Interface changes in an antibody Fv directed at FrhD

The target was coenzyme F420 hydrogenase subunit delta (FrhD) from Methanocaldococcus jannaschii.

Target sequence: MNETMKAEIESQDDELFDLTPSYLKKEIMVLACGNILFADDGFSVHVIEKLNKILTDKEKQKIALVDAGAGAPQQVLTLIDENSKTKKIIVVDVIDWGIKPGEIKIIEKDELPNPKYHRLDSHDWPLAPLLREVAEKYNIEVKVVGCQAKYISEPDVYIGLSEEVEKAVDKAVEIILRELRGD

Starting Fv, numbered sequentially along each chain: VH: QVQLVQSGAEVKKPGASVKVSCKASGYTFTGYYMNWVRQAPGQGLEWMGDINPNSGGTNYDEKFQGRVTMTRDTSISTAYMELSRLRSDDTAVYYCARSYYRFWSGYMDVWGQGTTVTVSS VL: DIQMTQSPSFLSASVGDRVTITCRASQGISSYLAWYQQKPEKAPKRLIYAASSLQSGVPSRFSGSGSGTEFTLTISSLQPEDFATYYCQQYNSYPYTFGQGTKLEIK

Folding the sequences together gives this model.
Amino acid sequence: MNETMKAEIESQDDELFDLTPSYLKKEIMVLACGNILFADDGFSVHVIEKLNKILTDKEKQKIALVDAGAGAPQQVLTLIDENSKTKKIIVVDVIDWGIKPGEIKIIEKDELPNPKYHRLDSHDWPLAPLLREVAEKYNIEVKVVGCQAKYISEPDVYIGLSEEVEKAVDKAVEIILRELRGD
Amino acid sequence: QVQLVQSGAEVKKPGASVKVSCKASGYTFTGYYMNWVRQAPGQGLEWMGDINPNSGGTNYDEKFQGRVTMTRDTSISTAYMELSRLRSDDTAVYYCARSYYRFWSGYMDVWGQGTTVTVSS
Amino acid sequence: DIQMTQSPSFLSASVGDRVTITCRASQGISSYLAWYQQKPEKAPKRLIYAASSLQSGVPSRFSGSGSGTEFTLTISSLQPEDFATYYCQQYNSYPYTFGQGTKLEIK
Repeated sequence: MNETMKAEIESQDDELFDLTPSYLKKEIMVLACGNILFADDGFSVHVIEKLNKILTDKEKQKIALVDAGAGAPQQVLTLIDENSKTKKIIVVDVIDWGIKPGEIKIIEKDELPNPKYHRLDSHDWPLAPLLREVAEKYNIEVKVVGCQAKYISEPDVYIGLSEEVEKAVDKAVEIILRELRGD
Repeated sequence: QVQLVQSGAEVKKPGASVKVSCKASGYTFTGYYMNWVRQAPGQGLEWMGDINPNSGGTNYDEKFQGRVTMTRDTSISTAYMELSRLRSDDTAVYYCARSYYRFWSGYMDVWGQGTTVTVSS
Repeated sequence: DIQMTQSPSFLSASVGDRVTITCRASQGISSYLAWYQQKPEKAPKRLIYAASSLQSGVPSRFSGSGSGTEFTLTISSLQPEDFATYYCQQYNSYPYTFGQGTKLEIK
């Protein structure tokens, strides 16, 4: 279990006056989506594991590495409000964009589905329009670092990335570090 | 192998209700939206709504608001669509279809076989 | 609601012909468009997603193009098994909407 997951689960729950999750107290969120148990669906977990080893303790004071897993990436986003310190969200995920396996596509906020065309009263939106909605409401910068998967083993457990997606992990880490350290 | 298997055909009278089931297998049921799409005889496809099986949250097309209820039972990986106060123009084939909810949600990659609902007096 | 309008509604063509079906959105939908093929008494089958991405296992004679409001599905050399009704569908925003369909008959 990495340091970010331990911090989120255990030591921060005791503050009765401040129930804000620790990741919302930092200016930058790197949000990993996916499940390490299902082959290429583990891409984002490998990315944040490498980032955790590379980022300094000083950088981690400003950058939250959040492993949402298969569980609840929408729940992470829905907790953002006007009191949150979040200024930038970098989402890391596999994508199904029909490009070459292992190829990385960067999706900007204005390329996400536009929530202003939604005519339904609902708070259970898919992740992409929800991300745009939250980001526009709170003036948050967004970047999605998506890797085209080759193989997702669900429901069978297979730990390990395809060769193409494994090579993309380092490329994604470089892109994200550039974004975090000096764009 | 991903499969969606729906309940059998139904014949109903106007004013009744129908509940169609859709049993999923071969994937993590709570990781995908379940959509319901209908098709009247000789007509096109009409999206009715979807449900997030993890939260149970629903999104209904306005045309069906107040008459449709979408539910699920995660213990048996089954989604349900119930349509009440049936009219003859509700005669259609009803499909369940899954879509991914992370970033490229909304296109339906796996469809059930369809359930014919006939509403006649 | 975003309206999806297909043209033509009906098309009759010969084996080997190049066929183009168009789909227009009433508002910009970026590339959030899918194409489906439906044969009689069968569920729809996805052909194309993200406007131009070909589903695995779909013959390469199928292609999609477009973004924003104007989209096309092209069959480069029509085969007898391509007899079907074709639907476009936007998934940019709720409610999701389909075009009215294009019925393709092979002569």

All structures and shifts in binding were computed predictions, not measurements.

The first mutant carried heavy S99->D, at a CDR-H3 serine with no lasting target contact. The predicted result was a large impairment, and the starting design remained the current lead. The aspartate did not reach the target either, and contacts gained elsewhere did not explain the loss. A charge at the base of the loop may have been poorly accommodated.

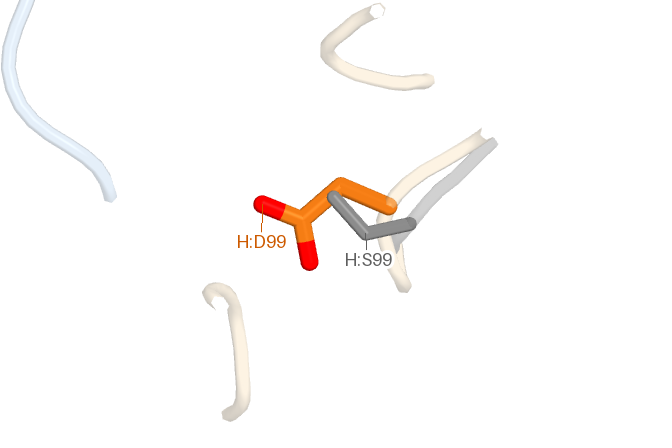
Heavy S99->D, with no target residue near enough to draw; close-ups show old side chains in gray, new ones in orange and target residues in blue. These views use one predicted model apiece and draw its polar contacts as dashes; the text goes by what most predictions agree on, which may be fewer bonds.

In heavy D50->W + N59->Y + S99->G, only N59 of CDR-H2 had engaged the target, hydrogen bonding to its D124 backbone. Per the model, the combination probably lowered affinity, and it was dropped. Heavy W50 lay against target D124, W125 and P126, while heavy Y59 met target W125 and the Y117 backbone. Heavy T28, N52 and F103 each lost contact at some point, suggesting that the added bulk shifted the interface.

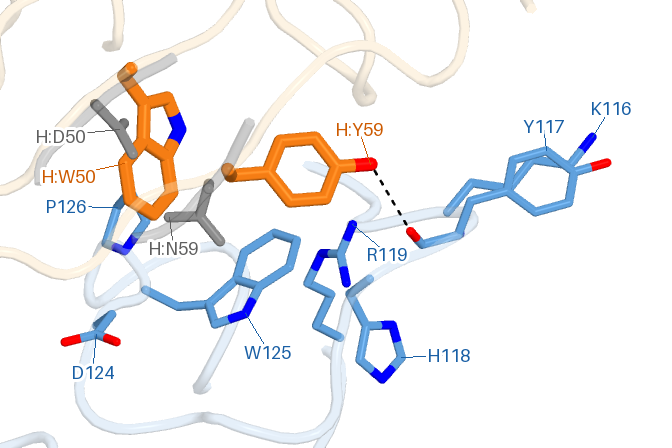
Heavy D50->W + N59->Y beside target K116 to R119 and D124 to P126.

Heavy S99->G + Y100->F altered the same serine and a neighboring tyrosine that grazed target D41. The pair appeared to improve predicted binding slightly and became the current lead. Heavy F100 rested on target P126, G99 made no contact, and heavy Y101 gained a hydrogen bond to target D41. CDR-H3 may have settled differently, although neither change could be credited alone.

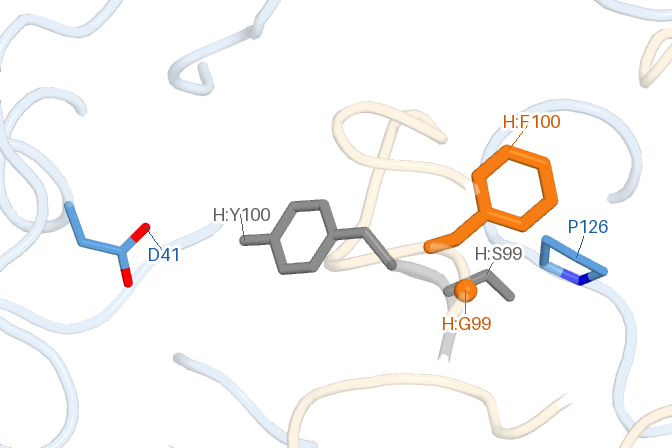
Heavy S99->G + Y100->F with target D41 and P126.

Heavy F100->Y + W104->Y replaced CDR-H3 rings that touched target P126 and target L112 and A128, respectively. Modelled binding held steady, and the current lead was kept. Heavy Y100 had no stable partner, while Y104 met target W97 and hydrogen bonded to the D96 backbone, perhaps offsetting the lost nonpolar contacts.

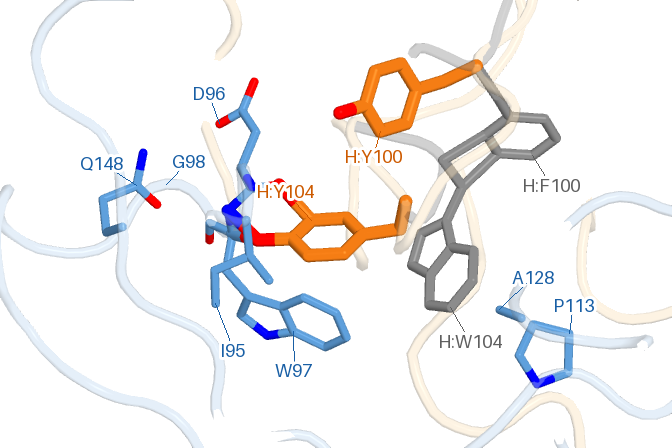
Heavy F100->Y + W104->Y near target I95, D96, W97 and A128.

Heavy F100->T removed the ring lying against target P126. As a result, computed affinity decreased, and the change was discarded. Threonine made no lasting target contact, suggesting that a small side chain could not fill the space occupied by an aromatic one.

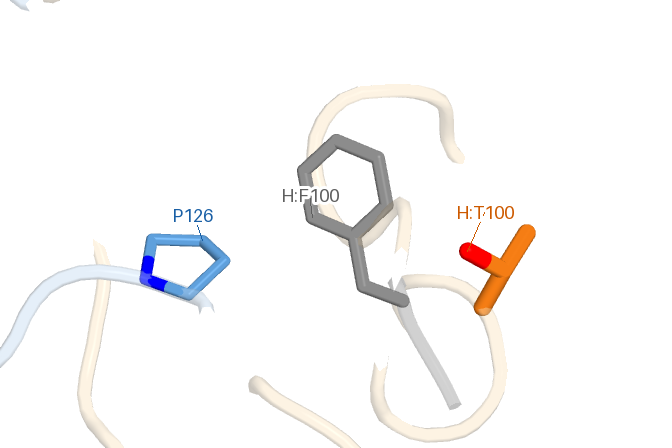
Heavy F100->T with target P126.

Heavy F100->Y + Y107->W changed that ring again, along with a CDR-H3 tyrosine that had no steady partner in the current lead. The prediction was a probable wash, so neither change was kept. Heavy Y100 lost touch with target P126 and heavy W107 only brushed target D96, so the larger ring apparently added little.

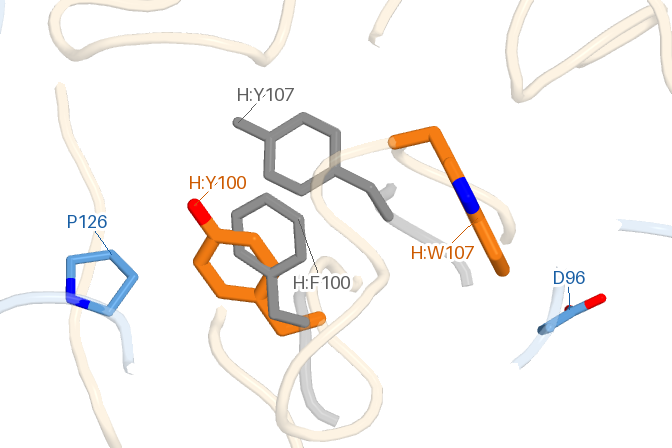
Heavy F100->Y + Y107->W with target D96 and P126.

Heavy G31->Y + F103->L replaced a CDR-H1 glycine without contacts and a CDR-H3 phenylalanine seated against target V91, L127 and A128. The model indicated a probable boost in affinity, and this mutant became the current lead. Heavy Y31 spread across target F38, A70, G71 and E154, heavy L103 retained target L127 and A128, and heavy R102 reached target P73. Either the new aromatic surface or an easier fit of leucine could have been responsible.

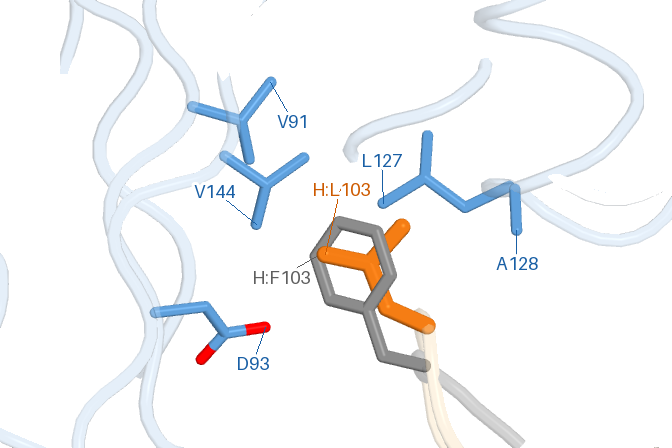
Heavy F103->L among target V91, D93, L127, A128 and V144.

In heavy Y33->W + N54->R, the CDR-H1 tyrosine had hydrogen bonded to target D124 and the W125 backbone and leaned on P126, while the CDR-H2 asparagine skimmed target G71, A72 and Q75. The pair appeared to have no effect on predicted binding and was set aside. Heavy W33 covered target D124 to P126 without the hydrogen bonds, and heavy R54 touched target G71. Broader packing may have compensated for the polar losses.

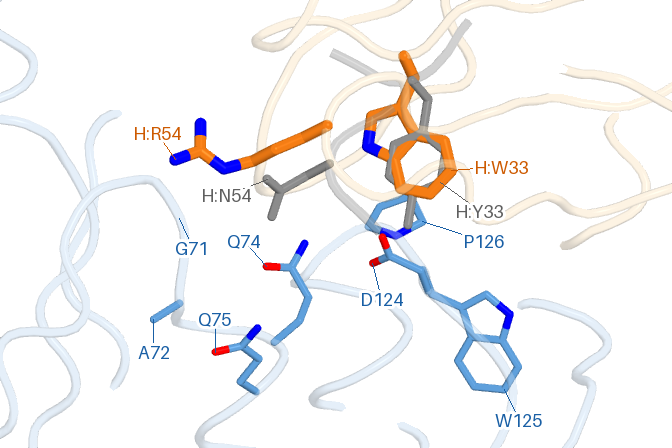
Heavy Y33->W + N54->R near target G71, A72, Q75 and D124 to P126.

Heavy Y31->G + F100->Y removed the ring covering target F38, A70, G71 and E154 and added a hydroxyl to the one on target P126. Computed binding stayed level with the current lead, which was retained. Heavy G31 made no contact, heavy Y100 moved against target D96, and heavy Y32 regained a hydrogen bond to target E154. This hinted that heavy L103 had supplied much of the earlier gain, though Y100 could have masked a loss.

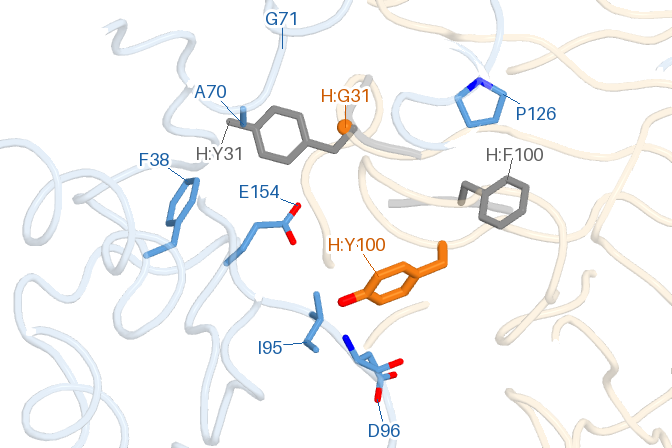
Heavy Y31->G + F100->Y with target F38, A70, G71, D96, P126 and E154.

Heavy Y31->G + F100->S + L103->F removed both of those rings and replaced the leucine touching target L127 and A128. Predicted affinity fell as a result, and the mutant was dropped. Heavy G31 and S100 lacked target contacts, while heavy F103 met target L127, A128 and V144. The loss was consistent with preferences for a ring at heavy 100 and leucine at heavy 103, without separating them.

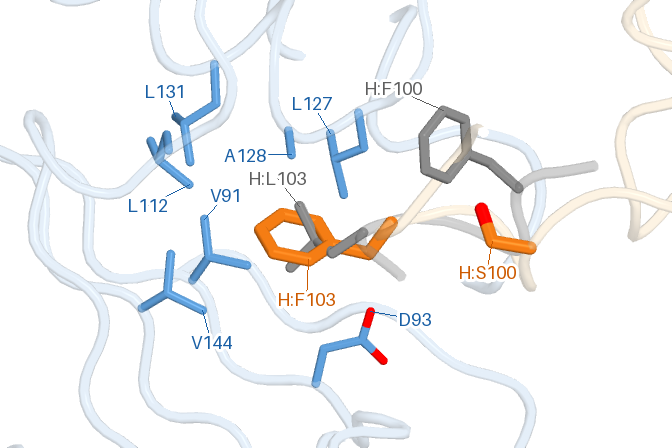
Heavy F100->S + L103->F near target V91, L127, A128 and V144.

Heavy T28->I changed a CDR-H1 threonine that held target E154 through side-chain and backbone hydrogen bonds. The modelled effect was probably neutral, and the current lead stood. Isoleucine kept the backbone bond and lay against target F38, E154 and P155, apparently an even trade of a polar interaction for nonpolar surface.

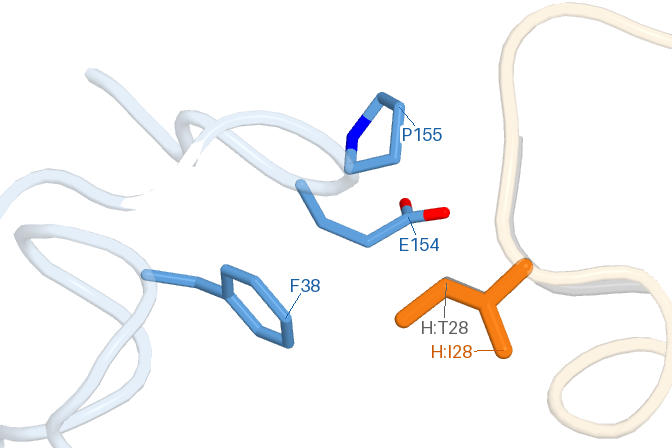
Heavy T28->I with target F38, E154 and P155.

Heavy Y31->G + F100->Y + L103->Y altered the residues contacting the target's F38 patch, P126, and L127 and A128, respectively. According to the model, affinity probably dropped sharply, and the mutant was rejected. Heavy G31 again touched nothing and Y100 met target D96, while heavy Y103 kept the leucine's partners and hydrogen bonded to target D93. Because the other two changes had been neutral together, the loss pointed to Y103. Its hydroxyl may have crowded a largely nonpolar pocket and disturbed heavy R102, which lost contact with target C33 and P73.

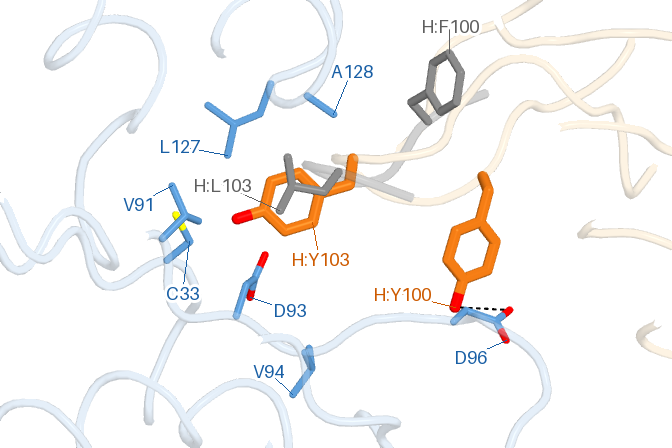
Heavy F100->Y + L103->Y near target C33, D93, D96, L127 and A128.

Heavy N35->H + light S93->T combined a CDR-H1 position without target contacts and a CDR-L3 serine bonded to the target N114 backbone. Predicted binding appeared to improve slightly, making this the current lead. Light T93 kept the bond and nestled against target N114, P115 and K116, whereas heavy H35 stayed clear of the target. The added methyl group may have helped, but an indirect effect of the histidine was also possible.

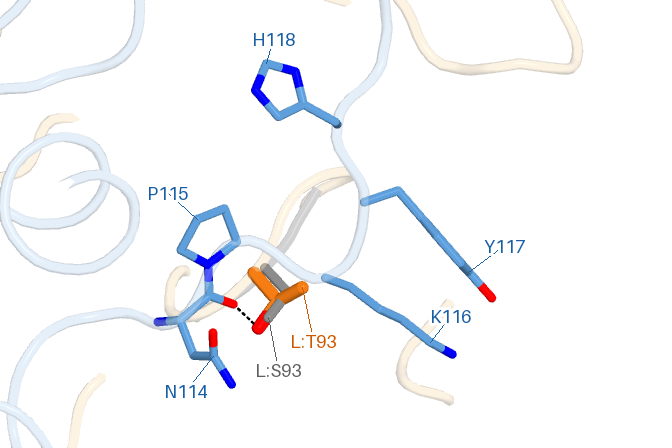
Light S93->T beside target N114 to H118.

In heavy T28->I + heavy F100->Y + light Y91->W, the threonine had bonded to target E154, the phenylalanine by then rested on target D96, and the CDR-L3 tyrosine grazed target P113. Modelled binding improved over the current lead, and all three changes were carried forward. Heavy I28 covered target F38, E154 and P155, heavy Y100 stayed on target D96, and light W91 just reached target W97. Since I28 alone had been neutral earlier, the gain may have depended on the other changes or the combination; the contacts did not settle this.

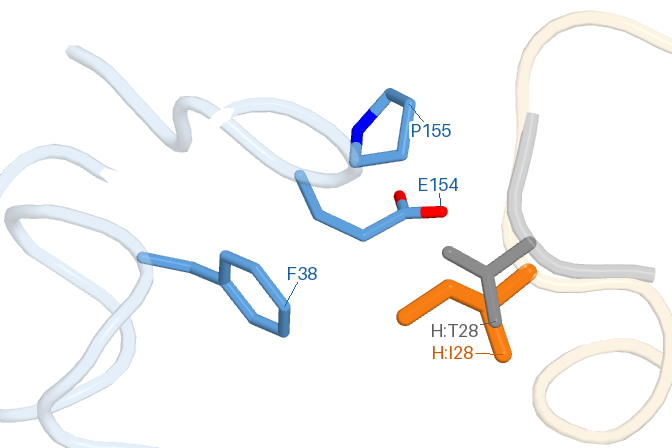
Heavy T28->I against target F38, E154 and P155.

Light S31->Y enlarged a CDR-L1 serine that touched target W97. Expected affinity held, and the change was not adopted. The tyrosine met the same tryptophan and found no further partner, which probably explained why its size brought no benefit.

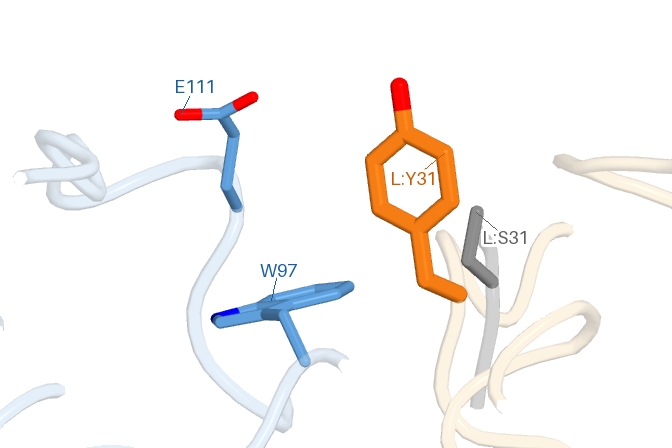
Light S31->Y with target W97 and E111.

Light Y32->R replaced a CDR-L1 ring that lay among target W97, L112 and P113 and hydrogen bonded to the E111 backbone. The predicted outcome was a severe impairment, and the tyrosine was kept. Arginine preserved the bond and the P113 contact but lost W97 and L112, and light S31 and Y49 also parted from target W97. A flexible, charged side chain seemed a poor substitute for a ring in this hydrophobic cluster.

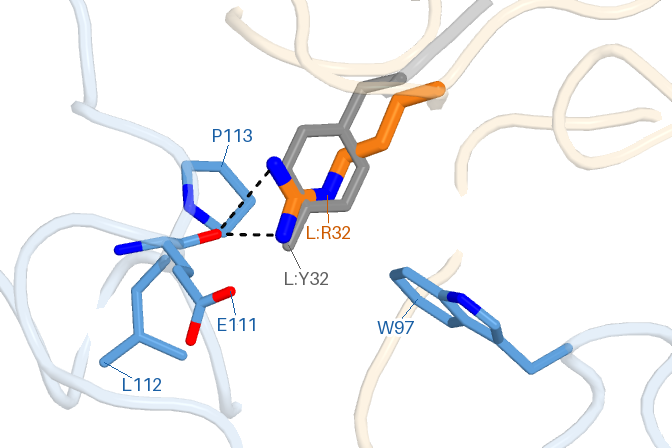
Light Y32->R with target W97, E111, L112 and P113.

Heavy I28->T + heavy N54->Y + light T93->D changed residues that respectively covered target F38, E154 and P155, skimmed target G71, A72 and Q75, and bonded to the target N114 backbone. Computed binding deteriorated relative to the current lead, which was retained. Heavy T28 bonded to target E154 but gave up the packing, heavy Y54 touched target A72, and light D93 lay along target N114 to K116, bonding to the K116 backbone. Lost nonpolar contact or the cost of desolvating aspartate may have contributed, but no change was isolated.

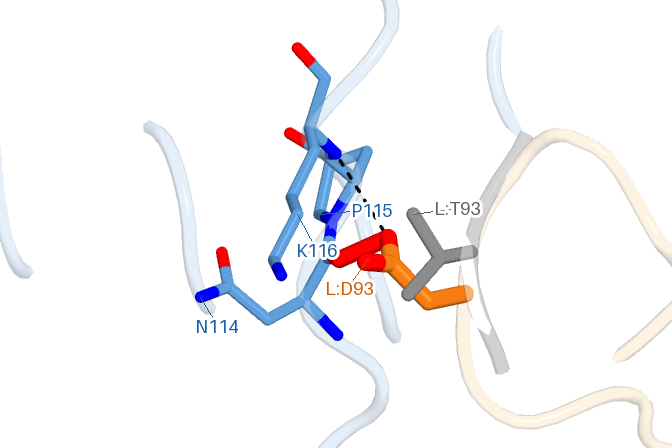
Light T93->D with target N114, P115 and K116.

The best design carried heavy T28->I + G31->Y + N35->H + S99->G + F103->L and light Y91->W + S93->T, with heavy 100 back at its original tyrosine. It was predicted to bind far better than the start, and its interface was modelled with confidence.

Final sequence: VH: QVQLVQSGAEVKKPGASVKVSCKASGYIFTYYYMHWVRQAPGQGLEWMGDINPNSGGTNYDEKFQGRVTMTRDTSISTAYMELSRLRSDDTAVYYCARGYYRLWSGYMDVWGQGTTVTVSS VL: DIQMTQSPSFLSASVGDRVTITCRASQGISSYLAWYQQKPEKAPKRLIYAASSLQSGVPSRFSGSGSGTEFTLTISSLQPEDFATYYCQQWNTYPYTFGQGTKLEIK

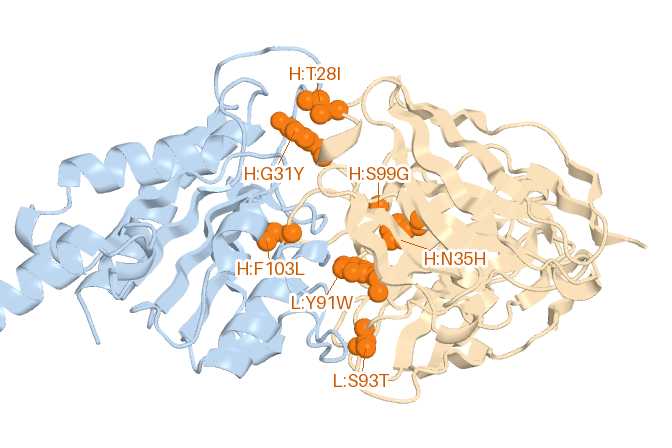
The final complex, with the target in pale blue, the binder in pale orange and side chains that differ from the start as orange spheres.

Overall, the predictions favored an interface centered on CDR-H3. Heavy R102, which was never varied, formed salt bridges with target D41 and D93, and heavy W104 lay against target I95, W97 and I107. Heavy 103 suited a nonpolar side chain, probably leucine over phenylalanine, beside target L127, A128 and V144. Heavy 100 suited either phenylalanine or tyrosine, and heavy 99 a small, uncharged residue. On the light chain, the model favored the Y32 ring against target W97, L112 and P113. Around this core, heavy Y33 and light Y94 covered the target's W125 and P126 segment. Heavy I28 and Y31 near target F38 and E154, heavy H35, and light W91 and T93 all belonged to favorable combinations, without a demonstrated benefit of their own.

The predictions most strongly disfavored aspartate at heavy 99, tyrosine at heavy 103 and arginine at light 32. They also went against small polar residues at heavy 100 and a combination that placed bulky rings at heavy 50 and 59. Added contacts did not by themselves signal better predicted binding, particularly when established ones were lost nearby.